Design review of a minibinder against a Spirochaetales tetratricopeptide repeat protein

The target is a tetratricopeptide repeat protein from Spirochaetales, and the sequence used here may be one domain of it. The binder is a 93-residue minibinder.

Target sequence: MGDDSTIPKNGFTKTTRAPALTPQQKTALIRKGNEFFNNGKYEEAKRIFLTVKYSDGLIRIGDYYAKKNNALEAIRMYWVAPEPKRVSEMAEKIAGVIRIWMNESKEIQKE

Starting design: MNKEKLIKALALYKLLKEIAEKPEEPAEPFTKEEIEAVHKEAKKEFSKMSKKDVIKYVKEELEEVMKEKKEEDNMMYNVLEIFLRTLLEFLEN

Backbone model:
Amino acid sequence: MGDDSTIPKNGFTKTTRAPALTPQQKTALIRKGNEFFNNGKYEEAKRIFLTVKYSDGLIRIGDYYAKKNNALEAIRMYWVAPEPKRVSEMAEKIAGVIRIWMNESKEIQKE
Amino acid sequence: MNKEKLIKALALYKLLKEIAEKPEEPAEPFTKEEIEAVHKEAKKEFSKMSKKDVIKYVKEELEEVMKEKKEEDNMMYNVLEIFLRTLLEFLEN
Repeated sequence: MGDDSTIPKNGFTKTTRAPALTPQQKTALIRKGNEFFNNGKYEEAKRIFLTVKYSDGLIRIGDYYAKKNNALEAIRMYWVAPEPKRVSEMAEKIAGVIRIWMNESKEIQKE
Repeated sequence: MNKEKLIKALALYKLLKEIAEKPEEPAEPFTKEEIEAVHKEAKKEFSKMSKKDVIKYVKEELEEVMKEKKEEDNMMYNVLEIFLRTLLEFLEN
């Protein structure tokens, strides 16, 4: 039975945040993430870089997405890193694409 | 109203809005299926709308973004603002 009125039945409520990584754990994960990245395993590298909050790694993942013209995932990575300059640069690139699309639709546009 | 490029732009806006509104989740890529679903939903929603209705929608979204910018310093709202103002420029021009 446990206590009564204030504890919800679901035992999933975290009483602590995810454990902080030791410097040694962080270094090992960064090394693993870089290995994945260098082997072209970008999604695996991304998951590690998100876990350790490795900004340089996330920026590199963002650069990979940007090169593949995946603006959505690029801007997501740059935001999470964080890298505000590249978020702004991607926003301007997206706006440029919108301008092209809107000019193409101009001929059938009506009020 | 069959405006393929406008519908693509509005679908892209919805995806960017999803990114902006999820501040605490791990960043997971949109799947191809999710992107296509958003596009189909946008097509259904916006194909029925006149140009004036779309302008109203975009203006209302911009007002919401500007309200959120006052409440939270989130650089994604700047992205959404730029997007919406770019669309509005062409829609009202």

The site is mostly helical. Target L72, I75, W79, I94, I98, W101 and M102 form a hydrophobic surface, bordered by the charged K46, E73, R76 and E104. The starting binder covers it with helices 1 and 4 and the loop that follows helix 1.

All structures and outcomes here come from computation, and none was measured in an experiment. Each round mutates the baseline, the best design so far. Mutations come in groups, so any effect assigned to one of them is an inference.

Round 1. K5Q/L12V/L87N is predicted to destabilize the complex greatly. In binder helix 1, Q5 still lies against target W101 but lacks the charge for the salt bridge to E104, and the shorter V12 no longer reaches target L72. In helix 4, polar N87 only grazes target I98 and M102, which leucine covered. Both helices give up contacts, and either could account for the loss.

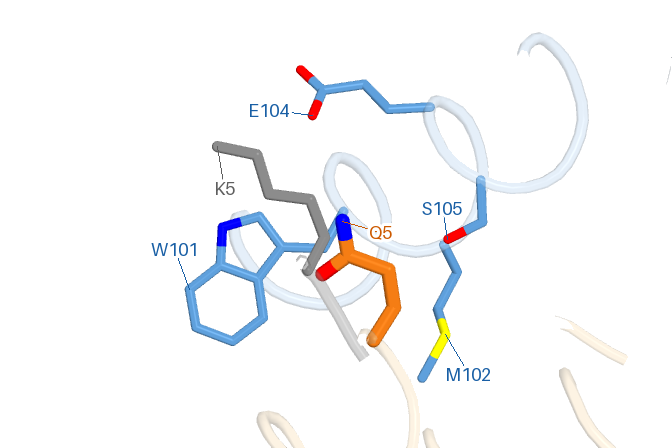
Binder K5Q with target W101, M102, E104 and S105, showing the old side chain in gray, the new one in orange and target residues in blue. Dashes in these pictures mark polar contacts in a single prediction; a bond that most other predictions lack is treated as absent in the text.

Round 2. K8V/M75L/I82Y is expected to hurt badly. No reliable binding arrangement emerges, so only the old contacts offer clues. Binder K8 rested on target W101, and M75, in helix 4, fitted against target W79, P84 and V87. Branched leucine may fit there less well than flexible methionine, or tyrosine may be too large where binder I82 skimmed target A91, E92 and A95.

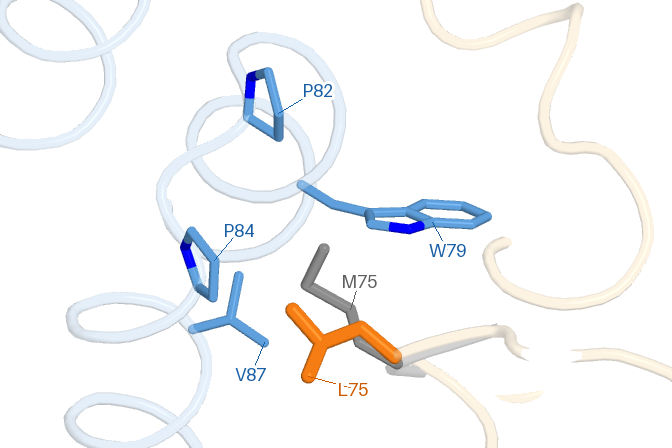
Binder M75L with target W79, P82, P84 and V87.

Round 3. For L15E/N93M, the prediction is a large destabilization. Binder E15 stays against target L72, putting a carboxylate where two leucines met, and the backbone hydrogen bond from binder F30 to target E73 disappears. At the binder's C-terminus, M93 gains a contact with target K106. The charge on a hydrophobic surface is the likelier cause.

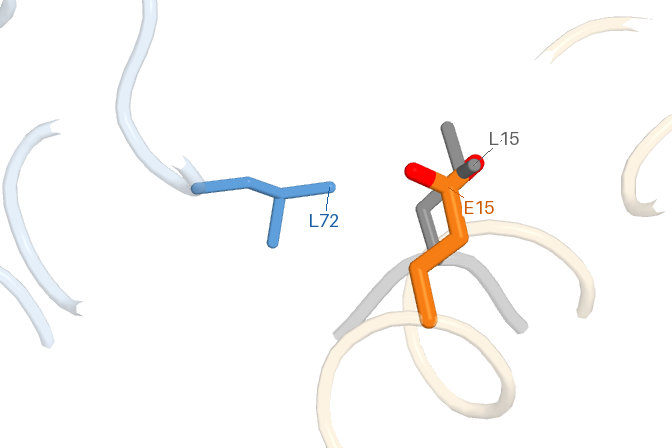
Binder L15E with target L72.

Round 4. I19A/F30Y/M76L is predicted to destabilize the complex severely. Binder I19 spanned target L72, R76 and W79 from helix 1, whereas alanine reaches only R76. In helix 4, L76 keeps target W79 but loses I75. Binder Y30 keeps its loop contacts and adds target R76, so thinner hydrophobic coverage at the other two positions seems the better explanation.

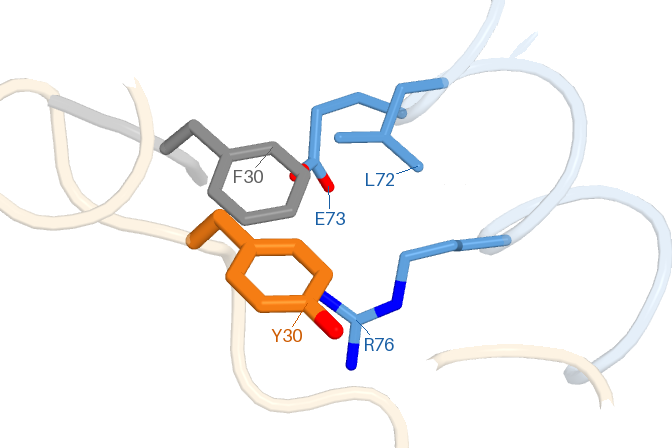
Binder F30Y with target L72, E73 and R76.

Round 5. L12A/L91F is expected to hurt a great deal. Binder L12 lay against target L72 and W101, while alanine makes no lasting contact, and neither residue at binder position 91 engages the target. A new salt bridge from binder E89 to target R99 does not compensate. The small side chain probably leaves a gap, though F91 could also disturb the binder's own fold.

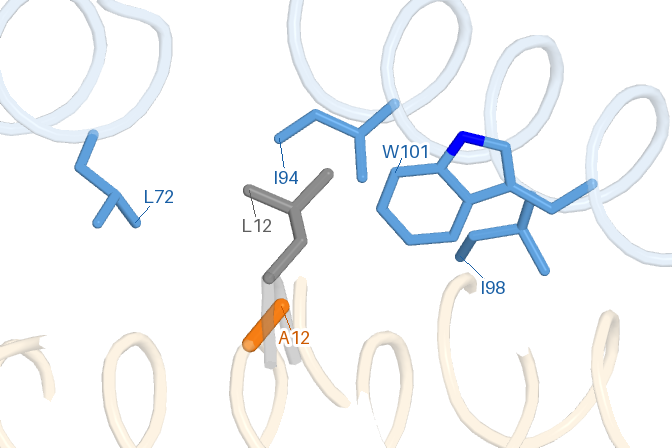
Binder L12A with target L72, I94, I98 and W101.

Round 6. With K3D/K8Y/L87Y, the modelled complex is strongly destabilized. Binder D3 gains a hydrogen bond to target S105, and binder Y8 stays on target W101. However, Y87 holds target M102 without I98, and nearby binder F90 loses target R99 and N103. This suggests that the larger ring unsettles the end of helix 4.

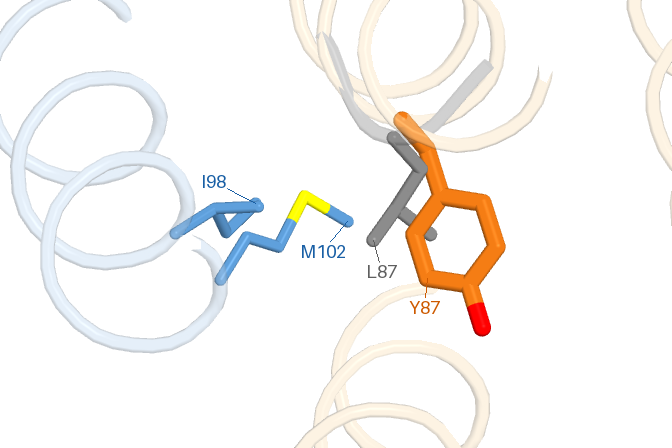
Binder L87Y with target I98 and M102.

Round 7. M75F/I82E/L87G is expected to hurt severely, and the binder cannot be placed with confidence. Glycine removes the side chain that covered target I98 and M102 and tends to weaken helices. Phenylalanine may also crowd the space by target W79, P84 and V87, while glutamate would sit near target E92, a like charge. These helix 4 effects cannot be separated.

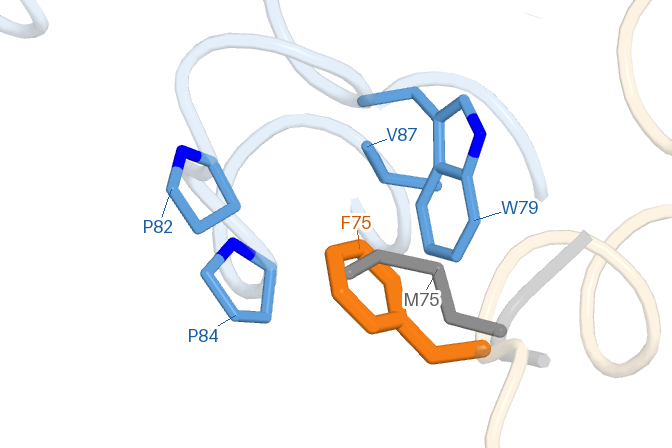
Binder M75F with target W79, P82, P84 and V87.

Round 8. A20L/F30R is predicted to destabilize the complex, leaving the starting design as the baseline. Binder L20 makes fuller contact with target W79 than alanine did. In the loop, however, R30 gives up the packing on target L72 and the backbone hydrogen bond to E73, and sits close to target R76. Those losses and repulsion between the arginines probably outweigh the gain.

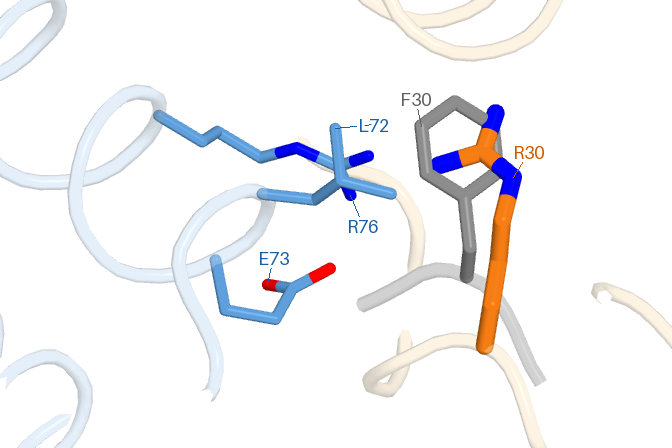
Binder F30R with target L72, E73 and R76.

Round 9. I19M/P29S/I82V is predicted to stabilize the complex and becomes the baseline. Binder P29 only rested against target K46 and E73, whereas serine hydrogen bonds to both, a plausible improvement at this charged edge. Binder M19 keeps target L72, R76 and W79, and binder V82 remains peripheral. The loop appears to resettle, with binder P26 gaining a backbone hydrogen bond to target R76 and contacts with W79 and V80. Binder L12 loses target W101 and binder L16 loses target I94, so those same losses are weak explanations for earlier rounds.

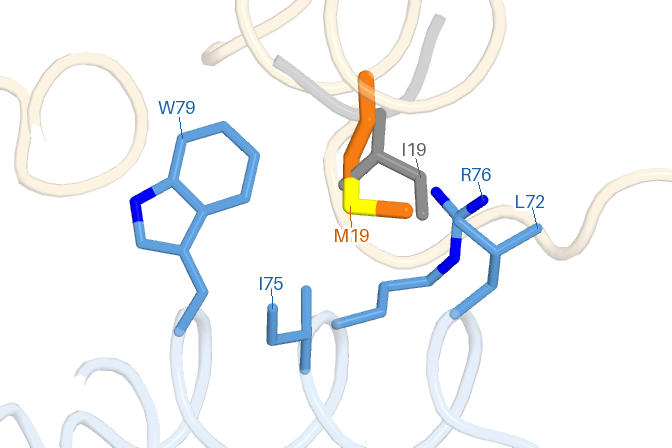
Binder I19M with target L72, I75, R76 and W79.

Round 10. L12F/P23A/A27T is expected to hurt. Binder F12 keeps target L72 and adds I94, binder A23 stays on target W79, and binder T27 trades packing on target L50 for a backbone hydrogen bond to R76. The contacts do not clearly explain the decline, although removing a proline may loosen the loop.

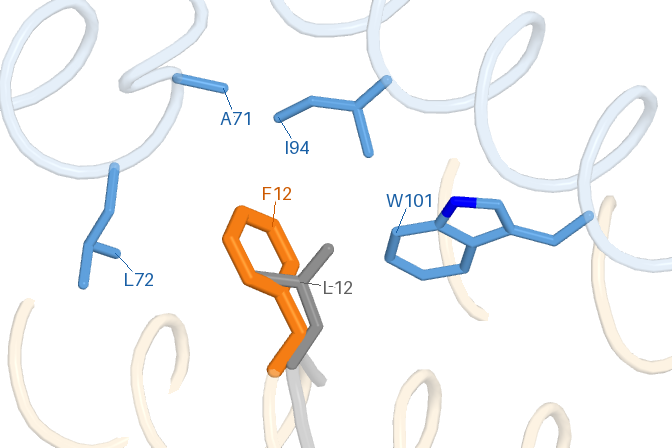
Binder L12F with target A71, L72, I94 and W101.

Round 11. F90A/N93Q is expected to help, and both mutations join the baseline. Near the end of helix 4, F90 lay against target R99, M102 and N103. Alanine keeps only M102, but its backbone hydrogen bonds to target K106, and binder Q93 bonds to the same lysine. The binder's N-terminal end also engages, with M1, N2 and L6 gaining contacts to target Q109, I108 and M102, respectively. Removing the ring may let both ends settle closer, while glutamine may supply reach that asparagine lacked.

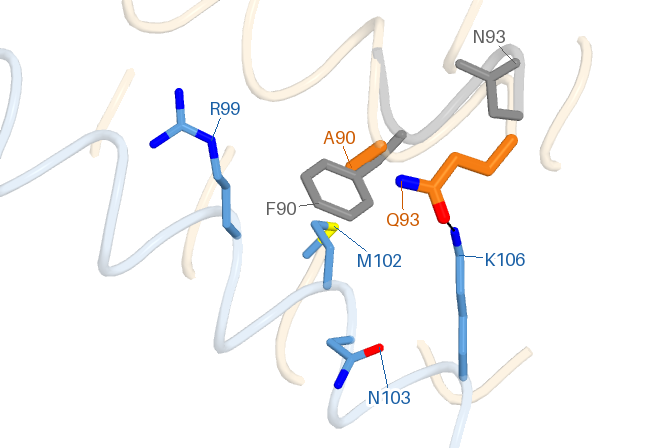
Binder F90A/N93Q with target R99, M102, N103 and K106.

Round 12. N2Y/L16M/S29D destabilizes the predicted complex. Binder D29 forms a salt bridge with target K46 and a hydrogen bond to Y65, but also brings its charge near target E43 and E73. Neutral serine probably suits this mixed patch better. Binder Y2 loses the backbone hydrogen bond to target S105 and the contact with I108, another possible cost, while binder M16 stays on target L72.

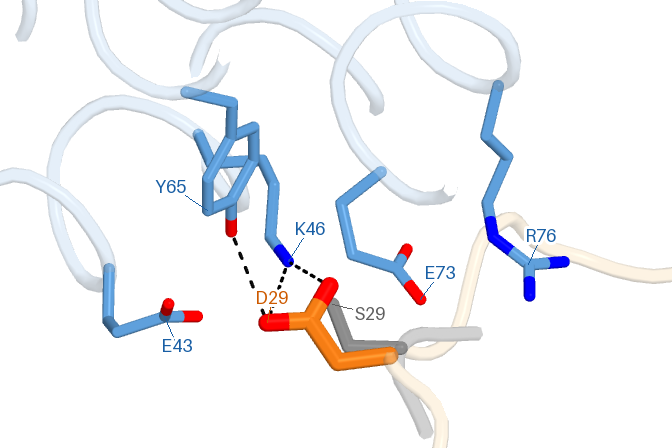
Binder S29D with target E43, K46, Y65, E73 and R76.

Round 13. K5L/M19Y/L87M is predicted to destabilize the complex greatly. Binder L5 cannot form the salt bridge to target E104, and binder M87 only brushes target I98 and M102. Binder Y19 gains a hydrogen bond to target E73 but leaves W79, and the loop's bonds to target R76 rearrange. As in round 1, positions 5 and 87 change together, so their shares remain unknown.

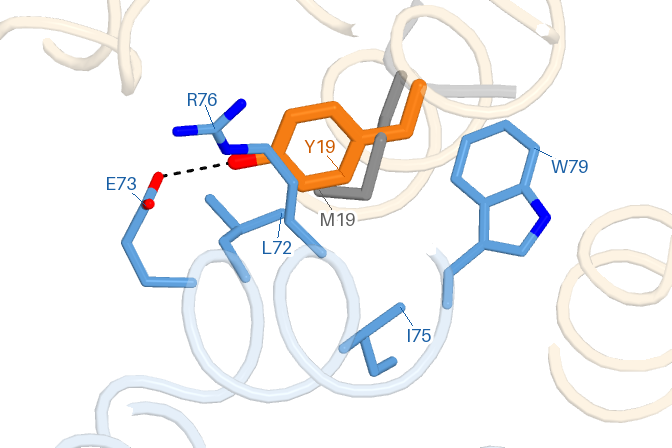
Binder M19Y with target L72, E73, I75, R76 and W79.

Round 14. N2K/A9V/N74E leaves predicted stability about unchanged and is not carried forward. Binder K2 loses packing but keeps the backbone hydrogen bond to target S105, and binder V9 meets target W101 as alanine did. Binder position 74 gives up only a marginal contact with target W79, which gains a hydrogen bond from binder D73. These positions seem tolerant, or their effects cancel.

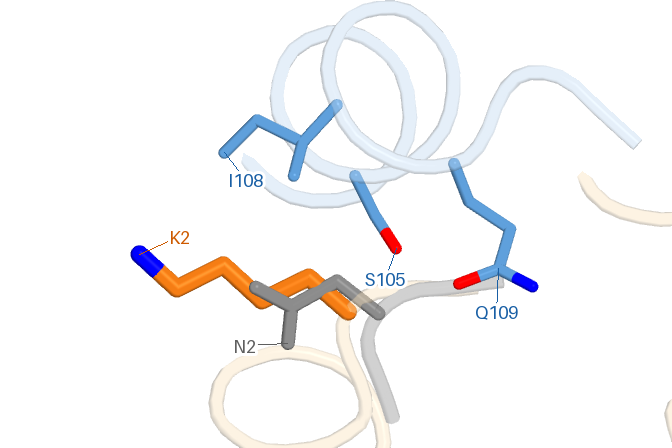
Binder N2K with target S105, I108 and Q109.

Round 15. L6H/L12W/M19A is expected to hurt badly. Binder A19 loses target L72 and W79, as in round 4, and binder W12 contacts target W101 in place of L72. Binder H6 stays on target M102, but the N-terminal backbone bonds to target S105 and Q109 vanish. Uncovering target L72 from two positions is a likely contributor.

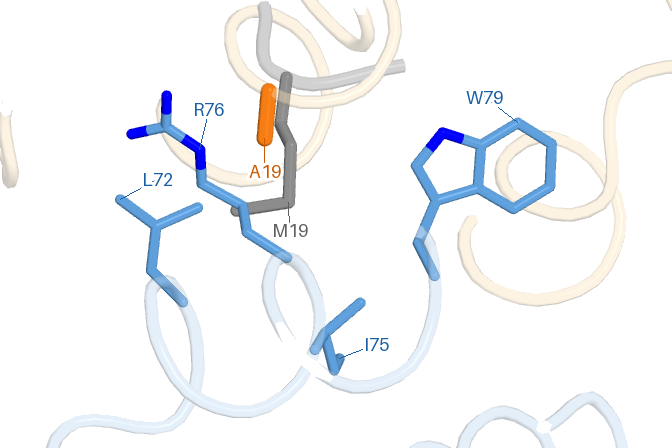
Binder M19A with target L72, I75, R76 and W79.

Round 16. For S29W/V79F, a large destabilization is predicted, with no dependable bound structure. Tryptophan is unlikely to reproduce serine's hydrogen bonds to target K46 and E73. Binder V79 sat against target A91, where the helices probably approach too closely for a phenyl ring. Either increase in bulk could be responsible.

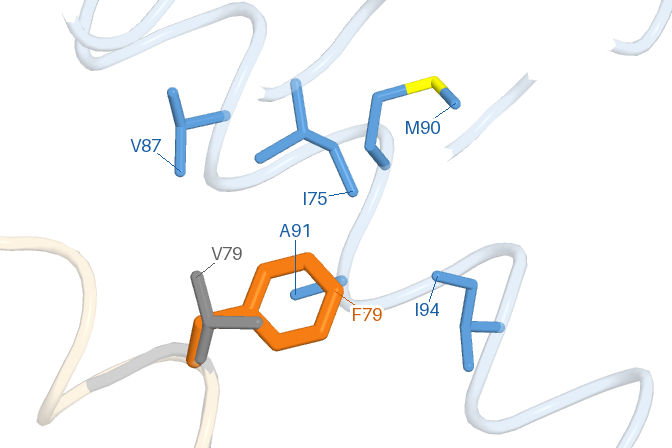
Binder V79F with target I75, V87, M90, A91 and I94.

Round 17. M1S/P23E/A27E is expected neither to help nor to hurt appreciably, and the baseline stays. Binder S1 loses target Q109 and binder E23 loses target W79, while binder E27 still lies against target L50. The lost contacts, both from loop positions, appear to contribute little.

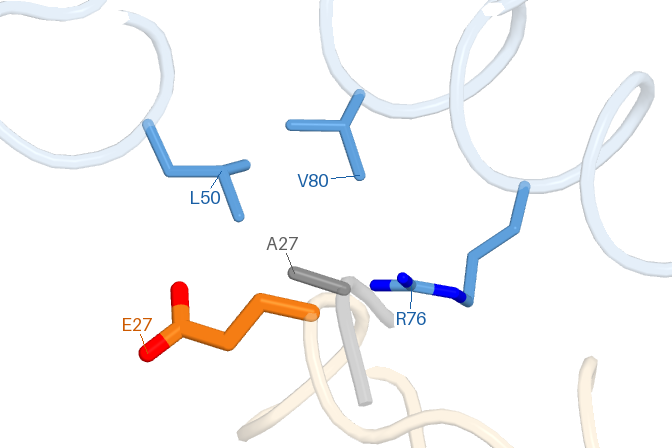
Binder A27E with target L50, R76 and V80.

The best design is the round 11 baseline, carrying I19M/P29S/I82V/F90A/N93Q. Its interface is confidently modelled, and its complex is predicted to be far more stable than the starting one.

Final design: MNKEKLIKALALYKLLKEMAEKPEEPAESFTKEEIEAVHKEAKKEFSKMSKKDVIKYVKEELEEVMKEKKEEDNMMYNVLEVFLRTLLEALEQ

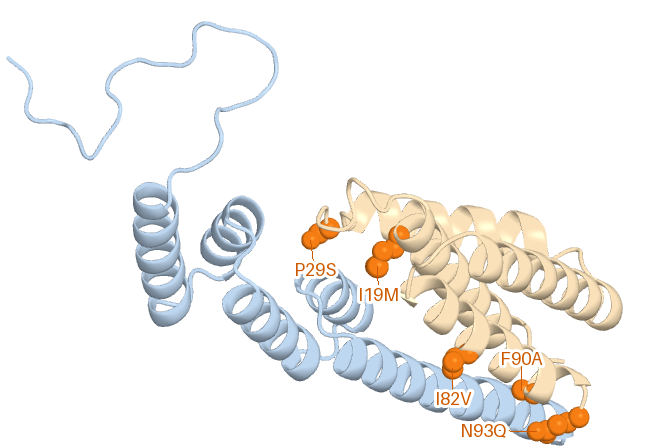
The whole final complex, with the target in pale blue, the binder in pale orange and side chains that differ from the start as orange spheres.

The predictions favor a binder that covers the target's hydrophobic surface with well-fitted nonpolar side chains. In helix 1, that means leucines at 12, 15 and 16 around target L72, and methionine or isoleucine at 19 reaching to target W79. In helix 4, it means methionines at 75 and 76 by target W79, a compact valine at 79 against target A91, and leucine at 87 on target I98 and M102. Binder F83 and T86 also cover target I98 but were never varied.

At the edges, the predictions favor polar partners: lysine at binder position 5 for target E104, serine at 29 for target K46 and E73, and a loop backbone that bonds to target E73 and R76. Alanine at 90 together with glutamine at 93 suits target K106. Within the limits of grouped mutations, they argue against shrinking binder positions 12 or 19, adding bulk at 12 or 79, replacing M75 or L87, putting a charge against target L72, and placing like charges beside target E73 or R76.